# Reading the interface between a minibinder and a lysozyme

Our target is a lysozyme from Erwiniaceae: MKKSGIKKEKAAAIANGARIKGCSAYNFFIMNRDLIGEITEQQQLNLFILTYDEIKKDVERICKDDFTIKKYHPDPNISASLAWNNIPGKIKEVLVDLRYWGDYNPKSRVCLQRMAYAGDLKGFGSVIADRSIWPSVPNDRFKRRVDFYESN

We start from this 80-residue, three-helix minibinder: MSEEEKKRADLAFETYSEAEDLYYTAKPVFGDKAPPELMEKFERDFKKAHEEVKEKGVENLEAAEKMLEVVKKFLRKVLQ

A model of the two together, with the target as the first chain:
């Protein structure tokens, strides 16, 4: 096994509100691999590590985008600060997990973003638990994500 | 709005969102590693393309594609 700054298993742990830091470059390549192509093992060795806070800031940036708010928020005149602050904490945690793994993207936002902005916990949970929406997500990641969201 | 116009507008918004997601994740990864002049050109070109999307609307596919292409060109240079 080649050493990189980050392993895929370590990256998975960040999704649990984690104490384990993810790698920003590794996440970047995972989140955007359809547009960039695969990275070499040499490039993996030079990766930086993103903290949970840095990934959350990127989710916040996405949710505060004016065009995204106008497209998906039930109140198109809401301020960016309120659009973000009003999203329930559990939904935010799942959005961060999804972002980390490249599963929070423009296509999945079609299914997720209206429910996140509305605070629709049941609707959001139904999307998360719908296996057909996540065909490329490994079964263990899908199950852990559903178990997390449905836990107290 | 026709079915085709709706599909084109949805694609344009998706393309804009891809460009934004890619840009804001590329900066912290490559900001200190890419040559300064390449970063400066990248920032300038992205800002210009983003302003064009604001002017023409997020449903304008050509403007959104230019925005995405700016980031993809930067990445091709930095990853070669």
């Amino acid at each position: 096994m080649k050493k990189s700054g980050i392993k895929k298993e370590k990256a998975a742990a960040i999704a649990n509100g984690a104490r384990i830091k993810g790698c920003s470059a590794y996440n970047f390549f995972i989140m955007n691999r359809d547009l960039i192509g695969e990275i070499t093992e040499q490039q993996q060795l030079n990766l930086f590590i993103l903290t949970y806070d840095e990934i959350k800031k990127d989710v916040e940036r996405i949710c505060k985008d004016d065009f995204t708010i106008k497209k998906y928020h039930p109140d198109p005149n809401i301020s960016a600060s309120l659009a973000w602050n009003n999203i329930p904490g559990k939904i935010k945690e799942v959005l961060v997990d999804l972002r980390y793994w490249g599963d929070y993207n423009p296509k999945s936002r079609v299914c997720l973003q209206r429910m996140a902005y509305a605070g629709d916990l049941k609707g959001f949970g139904s999307v998360i638990a719908d296996r057909s929406i996540w065909p490329s997500v490994p079964n263990d990641r899908f199950k852990r994500r559903v178990d997390f969201y449905e836990s107290n | 709005m026709s079915e085709e116009e709706k599909k084109r507008a949805d694609l344009a918004f998706e393309t804009y969102s891809e460009a934004e997601d890619l840009y804001y994740t590329a900066k912290p990864v490559f900001g200190d590693k890419a040559p300064p002049e390449l970063m400066e050109k990248f920032e300038r070109d992205f800002k210009k393309a983003h302003e064009e999307v604001k002017e023409k609307g997020v449903e304008n596919l050509e403007a959104a594609e230019k925005m995405l292409e700016v980031v993809k060109k930067f990445l091709r240079k930095v990853l070669q």

The site is largely helical. It offers a patch formed by Phe67, Thr68, Lys71 and Tyr72, three arginines at 61, 99 and 109, the acidic Asp65, and more aromatic surface at Phe28 and Phe29. The binder meets it mainly with helix 1.

The structures are all models, so every effect on binding is a prediction, not a measurement. Each variant is built on, and compared with, the best design so far, which we call the parent sequence. Replacements are always in the binder.

## Variant 1

We begin with Val58→Leu, in a loop resting on the target's Phe67, and Leu75→Val, where helix 3 meets the target's Phe28. This binder should bind far less avidly than the parent sequence. No reliable docking emerges. Both replacements stay hydrophobic, so shape may be the trouble, though we cannot say at which position.

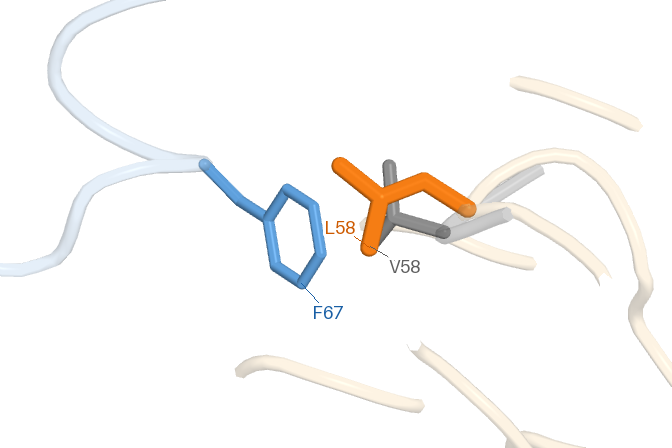
Val58→Leu laid onto the parent's pose near target Phe67, with the old side chain gray, the new one orange and target residues blue. The close-ups each come from a single predicted structure, whose polar contacts are dashed; only those that persist from model to model count as bonds in the text.

## Variant 2

Phe13→Lys, Asp21→Glu, Tyr24→Asp and Thr25→Trp all fall in helix 1. On the target, Phe13 lies against Phe67, Thr68, Lys71 and Tyr72; Asp21 pairs with the three arginines; Tyr24 leans on Arg61; and Thr25 touches Phe28 and hydrogen-bonds to Asn32.

Predicted recognition is much poorer than in the parent sequence, and the binder's placement is uncertain. Trading two aromatic rings for charges plausibly strips away packing, but four replacements share the result.

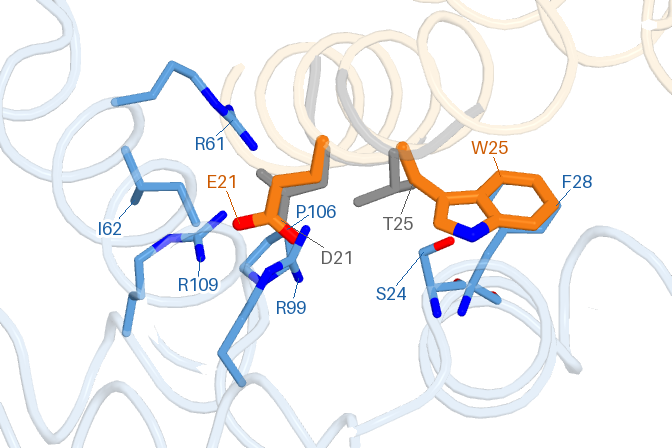
Thr25→Trp and Asp21→Glu on the parent's pose, with target Phe28, Arg61, Arg99 and Arg109.

## Variant 3

Phe13→Leu alters the residue on the target's Phe67 patch, while Leu68→His alters a helix 3 residue with no regular target contact. The variant is expected to fall well short of the parent sequence in binding. The model cannot place it with confidence. Leucine may cover the patch too sparsely, or histidine may disturb the binder's own packing.

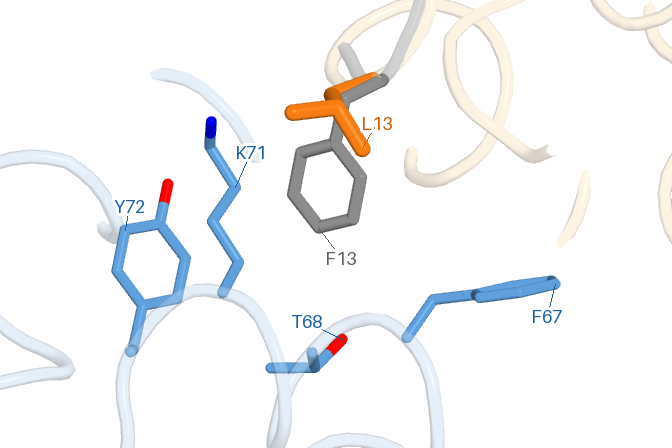
Phe13→Leu on the parent's pose, with target Phe67, Thr68, Lys71 and Tyr72.

## Variant 4

Now take Asp10→Gln, Phe13→Trp, Tyr24→Asn and Val58→Phe. Asp10 forms a salt bridge with the target's Lys71, Phe13 and Val58 share its Phe67, and Tyr24 meets its Arg61. Together these are expected to weaken the complex greatly, and no dependable arrangement appears. Two enlarged side chains might crowd Phe67, although a charge pair and the tyrosine ring are lost too.

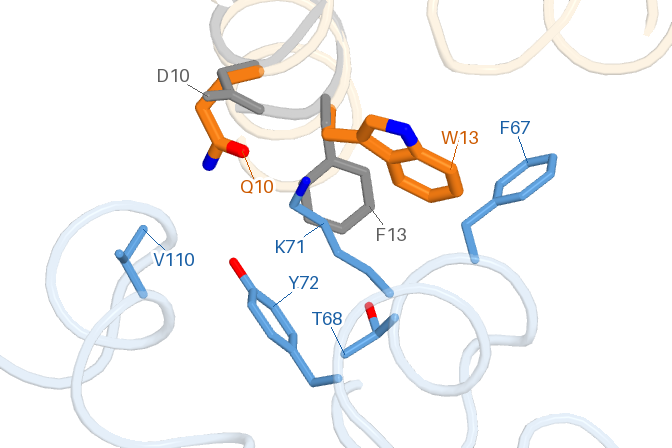
Phe13→Trp and Asp10→Gln on the parent's pose, with target Phe67, Lys71 and Tyr72.

## Variant 5

Here we have Pro28→Trp in helix 1, Lys33→Val in the following loop, and Met39→Ile and Lys54→Gln in helix 2. Only Lys54 has a steady target partner, Phe67. In predicted binding, the advantage goes to the variant, which becomes the parent sequence.

The binder shifts, and Trp28 settles against the target's Thr51 and Glu54. Gln54 keeps the Phe67 contact, while Val33 and Ile39 have no lasting partner. The broad indole ring is a tempting explanation, but it is not tested alone here.

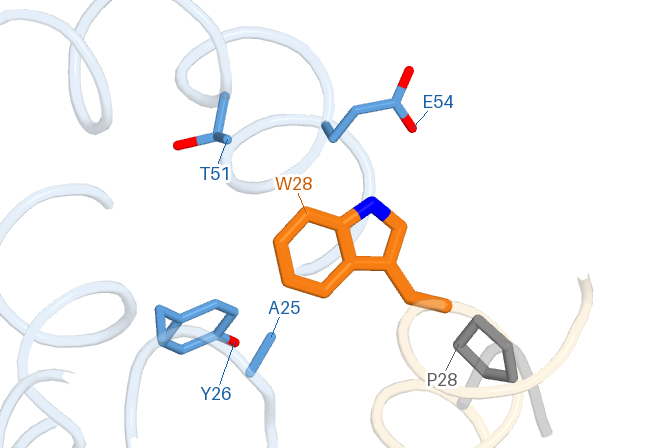
Pro28→Trp with target Ala25, Tyr26, Thr51 and Glu54.

## Variant 6

Next come Asp21→Asn, Val29→Ala, Phe30→Ser and Val58→Ala. Asp21 bridges the target's arginines and Val58 touches its Phe67; Val29 and Phe30 now have no steady target contact. Binding is expected to decrease sharply relative to the parent sequence, and the docking is unresolved. Asparagine keeps aspartate's size but not its charge, a likely cost among three arginines, though the other replacements may contribute.

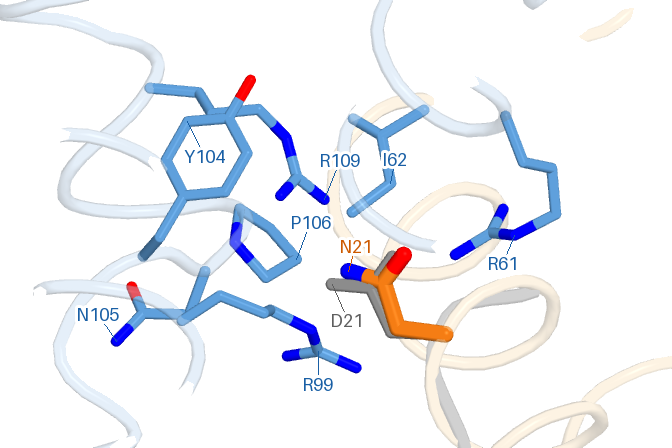
Asp21→Asn on the parent's pose, with target Arg61, Arg99 and Arg109.

## Variant 7

This variant combines Phe13→Lys, Tyr24→Asn, Val53→Phe and Leu79→Ala. Phe13 and Val53, in helix 2, both touch the target's Phe67, Tyr24 touches its Arg61, and Leu79 currently has no regular partner. The binder should hold the target much less avidly than the parent sequence does. It finds no convincing position. Among several possible causes, Lys13 would bring positive charge beside the target's Lys71.

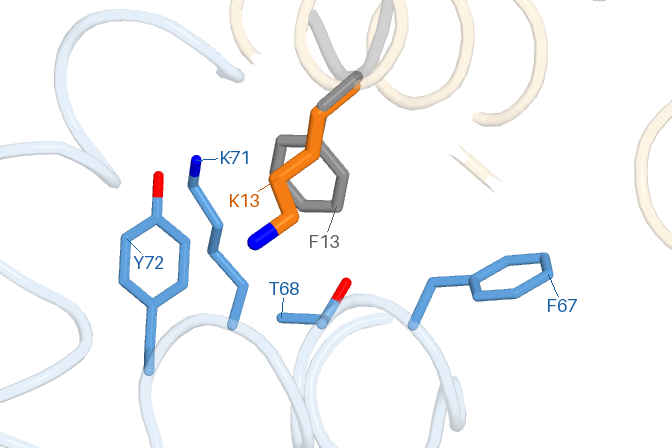
Phe13→Lys on the parent's pose, with target Phe67, Thr68, Lys71 and Tyr72.

## Variant 8

Tyr24→Glu changes only the ring lying against the target's Arg61. Recognition is predicted to be far poorer than in the parent sequence, with no trustworthy complex. An acid beside an arginine sounds attractive, but glutamate cannot offer a flat face for the arginine to rest on. That inference also fits the earlier variants carrying aspartate or asparagine here.

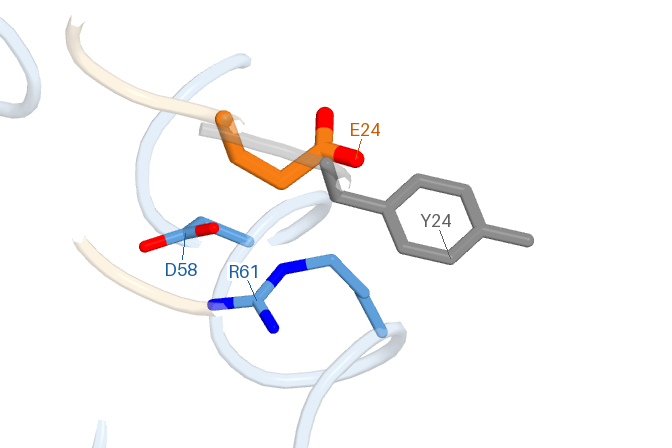
Tyr24→Glu with target Asp58 and Arg61.

## Variant 9

Phe13→Tyr adds a hydroxyl at the target's Phe67 patch. Glu20→Lys reverses a helix 1 charge that pairs with the target's Arg61 but sits near its Asp65. Given these, the variant is expected to trail the parent sequence in binding by a wide margin.

Tyr13 keeps its four target neighbors and hydrogen-bonds to Thr68, and Lys20 pairs with Asp65. The binder moves, its Glu14 reaching target Pro106 and its Gln54 leaving Phe67. These contacts do not readily explain the loss; new polar bonds may simply not repay the water they displace.

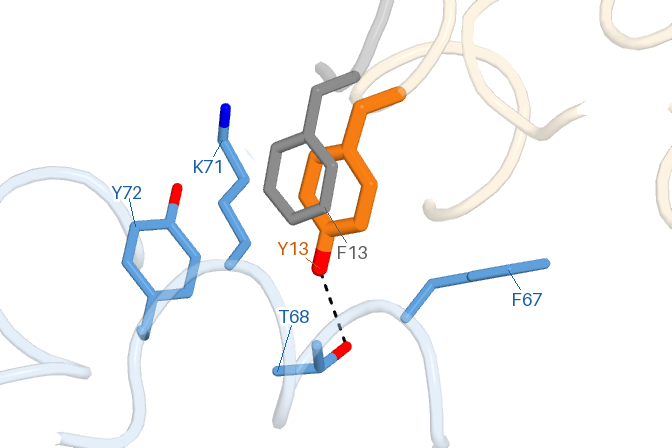
Phe13→Tyr with target Phe67, Thr68, Lys71 and Tyr72.

## Variant 10

Asp10→Ile removes the acid paired with the target's Lys71, and Leu75→Ala trims a residue now without steady target contact. The pair is expected to weaken the complex substantially, and the binder's position becomes uncertain. The missing salt bridge could matter, as could lost packing around helix 3.

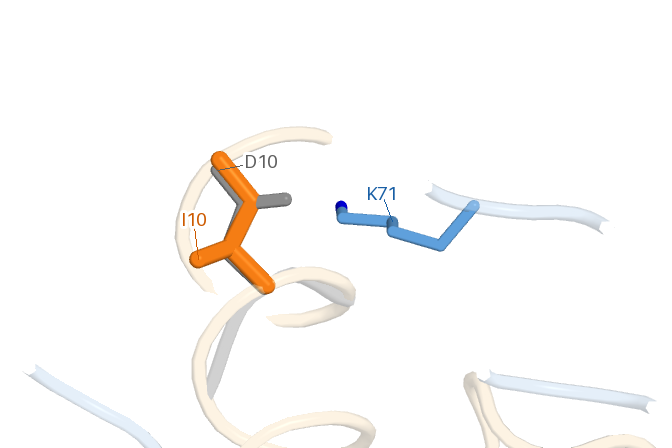
Asp10→Ile on the parent's pose, with target Lys71.

## Variant 11

Consider Asp10→Glu, Phe13→Leu, Leu75→Pro and Leu79→Tyr. Asp10 and Phe13 both engage the target's Lys71 region, whereas neither leucine consistently touches the target. The predicted binding advantage lies heavily with the parent sequence. No credible docking results. Proline may break helix 3, and Phe13 again loses its ring, so we learn little about the conservative change at position 10.

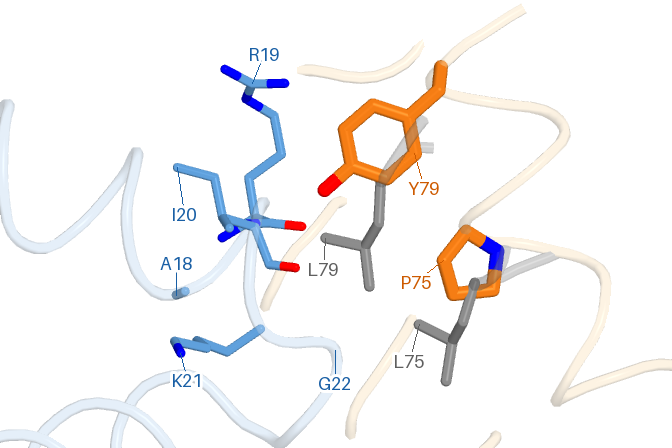
Leu79→Tyr and Leu75→Pro on the parent's pose, with target Ala18 through Gly22.

## Variant 12

We turn to Glu18→Leu, Glu20→Lys, Trp28→Ala and Gln54→Lys. On the target, Glu18 grazes Pro106, Glu20 pairs with Arg61, Trp28 covers Thr51 and Glu54, and Gln54 touches Phe67. Binding is expected to drop far below that of the parent sequence.

The binder repositions. Its Leu18, Leu22, Ala28 and Val29 find target Leu35, Phe28, Leu50 and Leu47, respectively. But Lys54 has no steady partner, and binder Phe13 and Tyr16 lose their packing on Thr68 and Asp65. Lys20 pairs with the target's Asp65 while facing its like-charged Arg61. Scattered new contacts apparently cannot make up for loosening the established ones.

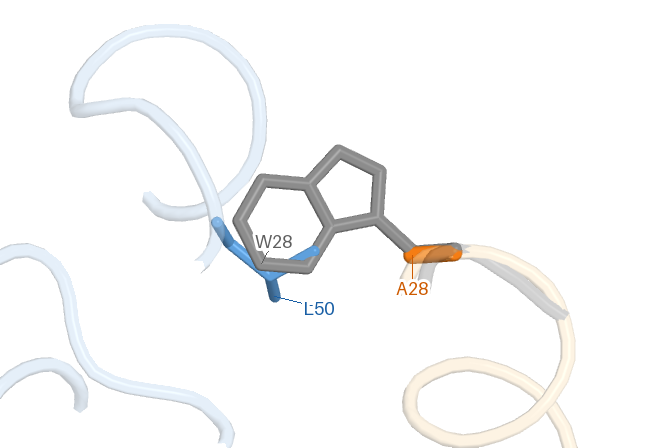
Trp28→Ala with target Leu50, the old binder laid onto the new pose.

## Variant 13

Phe30→Gln replaces a single helix 1 residue that has no consistent target contact. This binder should bind far less avidly than the parent sequence, and the model offers no firm placement. Direct contacts do not explain this. Perhaps the ring supports the binder's own fold, which would also fit the earlier variant containing serine here.

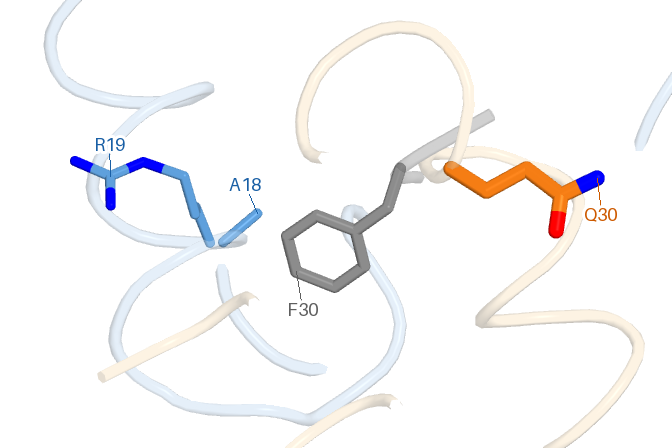
Phe30→Gln on the parent's pose, with target Ala18 and Arg19.

## Variant 14

Thr25→Leu removes a hydroxyl now hydrogen-bonded to the target's Arg99, and Val58→Ala shrinks the loop residue on its Phe67. Predicted recognition improves over the parent sequence, and we carry both replacements forward.

The docking shifts, with Ala58 still touching Phe67 and Leu25 lacking a steady partner. No new contact at either position explains the gain, though leucine may favor the helix more than threonine does. Ala58 also appeared in variant 6, so its companions there are the likelier cause of that loss.

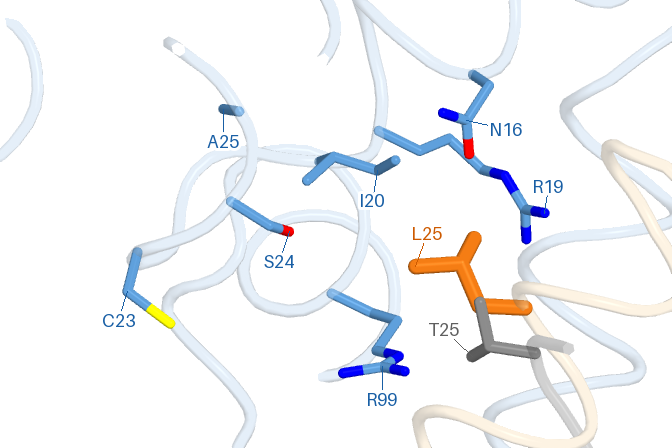
Thr25→Leu with target Asn16, Arg19, Ile20 and Arg99.

## Variant 15

Glu14→Trp puts a large ring where helix 1 rests on the target's Lys107. The variant is expected to fall far short of the parent sequence in binding.

Trp14 touches both Pro106 and Lys107 on the target. The binder shifts, bringing its Trp28, Val29 and Phe30 against target Ala25, Ile14 and Ala15. Added contact, then, is no guarantee: the ring may force a poorer fit, or the acid may be missed near the lysine.

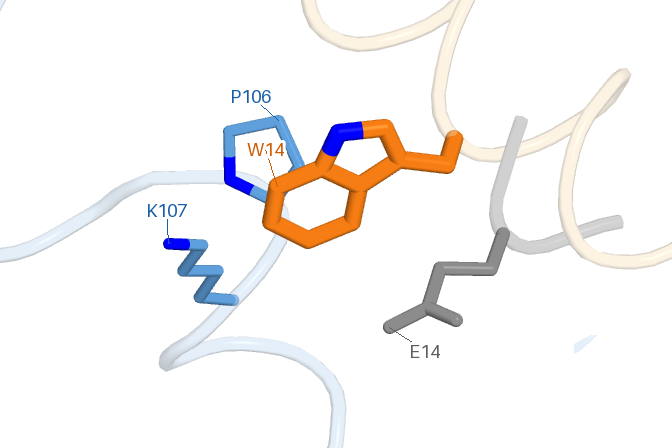
Glu14→Trp with target Pro106 and Lys107.

## Variant 16

Glu18→Asp shortens a side chain that just brushes the target's Pro106, and Val33→Ser changes a loop residue with no regular target partner. These are expected to weaken the complex severely, leaving the docking in doubt. So little contact hardly accounts for that; aspartate's lower helix preference or a looser loop might.

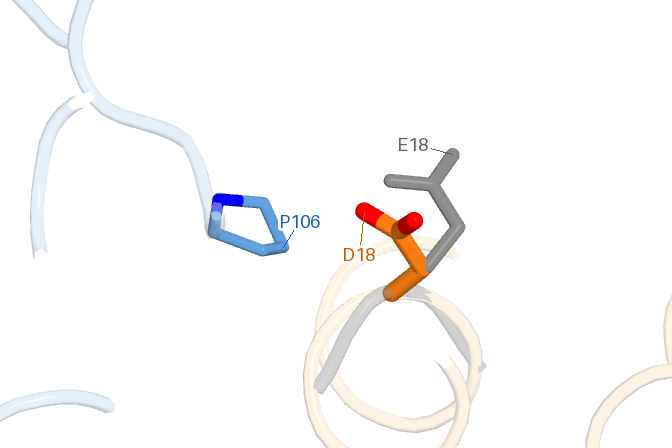
Glu18→Asp on the parent's pose, with target Pro106.

## Variant 17

Trp28→Glu, on its own, replaces the ring now resting on the target's Glu54. In predicted binding, the parent sequence has a large advantage. The variant has no well-defined position. It probably both loses packing surface and sets one acid against another. With the alanine and proline versions in mind, this supports a role for the tryptophan itself.

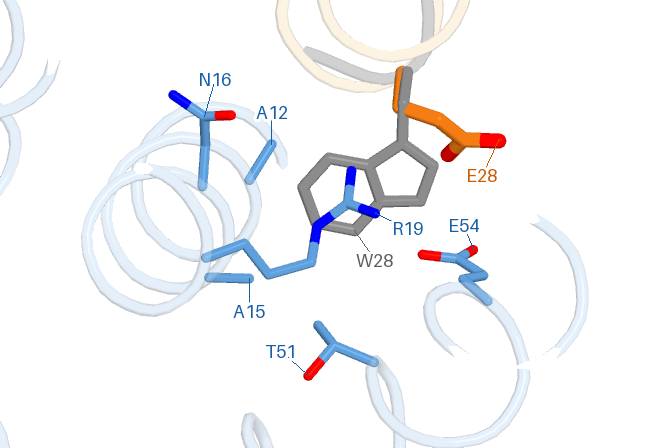
Trp28→Glu on the parent's pose, with target Arg19, Thr51 and Glu54.

## Variant 18

Glu20→Met removes the charge that pairs with the target's Arg61 while lying close to its Asp65. Binding is expected to increase relative to the parent sequence, and the replacement is kept.

The binder adjusts, and Met20 only lightly contacts those two residues. Between opposite charges, either glutamate or lysine can gain one partner while repelling the other. A neutral, flexible side chain plausibly escapes that conflict, even at the price of a salt bridge.

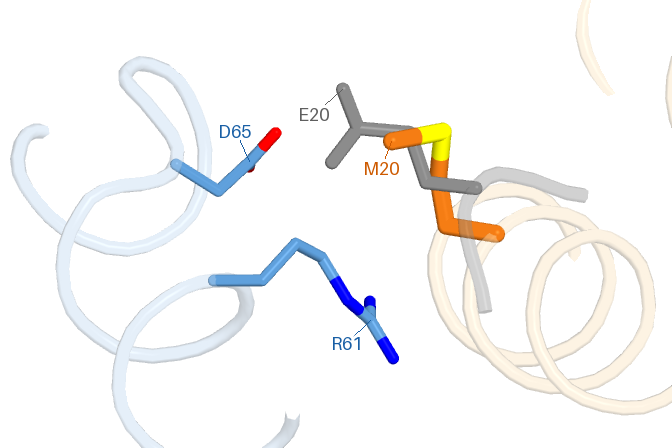
Glu20→Met with target Arg61 and Asp65.

## What this target asks of a binder

The best design overall is variant 18: MSEEEKKRADLAFETYSEAMDLYYLAKWVFGDVAPPELIEKFERDFKKAHEEVQEKGAENLEAAEKMLEVVKKFLRKVLQ

It carries Glu20→Met, Thr25→Leu, Pro28→Trp, Lys33→Val, Met39→Ile, Lys54→Gln and Val58→Ala. Its interface is modeled with confidence, and it is predicted to bind far better than the starting design.

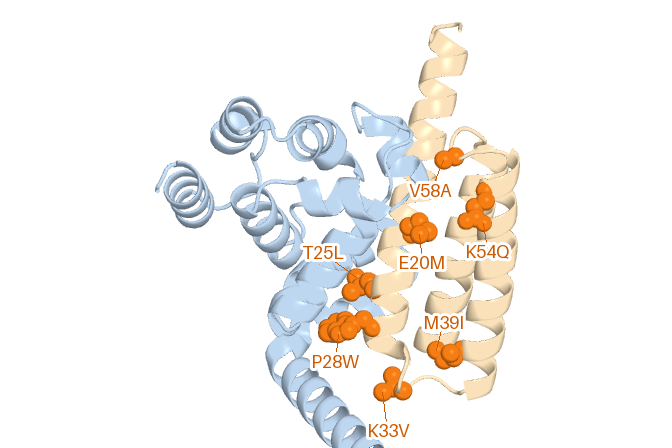
The whole final complex, target pale blue and binder pale orange, with side chains that differ from the start as orange spheres.

The predictions favor a binder with aromatic rings along helix 1. Phe13 covers the target's Phe67 patch, Tyr24 lies against its Arg61, and Trp28 ends up on its Leu50. Phe30, with Leu75 and Leu79 from helix 3, now meets the target's Phe29. Single replacements support keeping the rings at 24, 28 and 30. Every variant altering Phe13 fares much worse too, but always with other replacements present.

Around the target's Phe67, the final model also places the binder's Val53, the small Ala58 and Tyr16, which hydrogen-bonds to target Asp65. Short acids appear to suit the basic sites, with binder Asp10 at Lys71 and Asp21 among the three arginines, although neither is tested alone. Position 20, between opposite charges, does best with neutral methionine.

The predictions argue against swapping rings for polar side chains, putting tryptophan at 14, and assuming that a residue without target contacts is free to change. Above all, they favor side chains that suit their whole neighborhood over those that merely add a contact.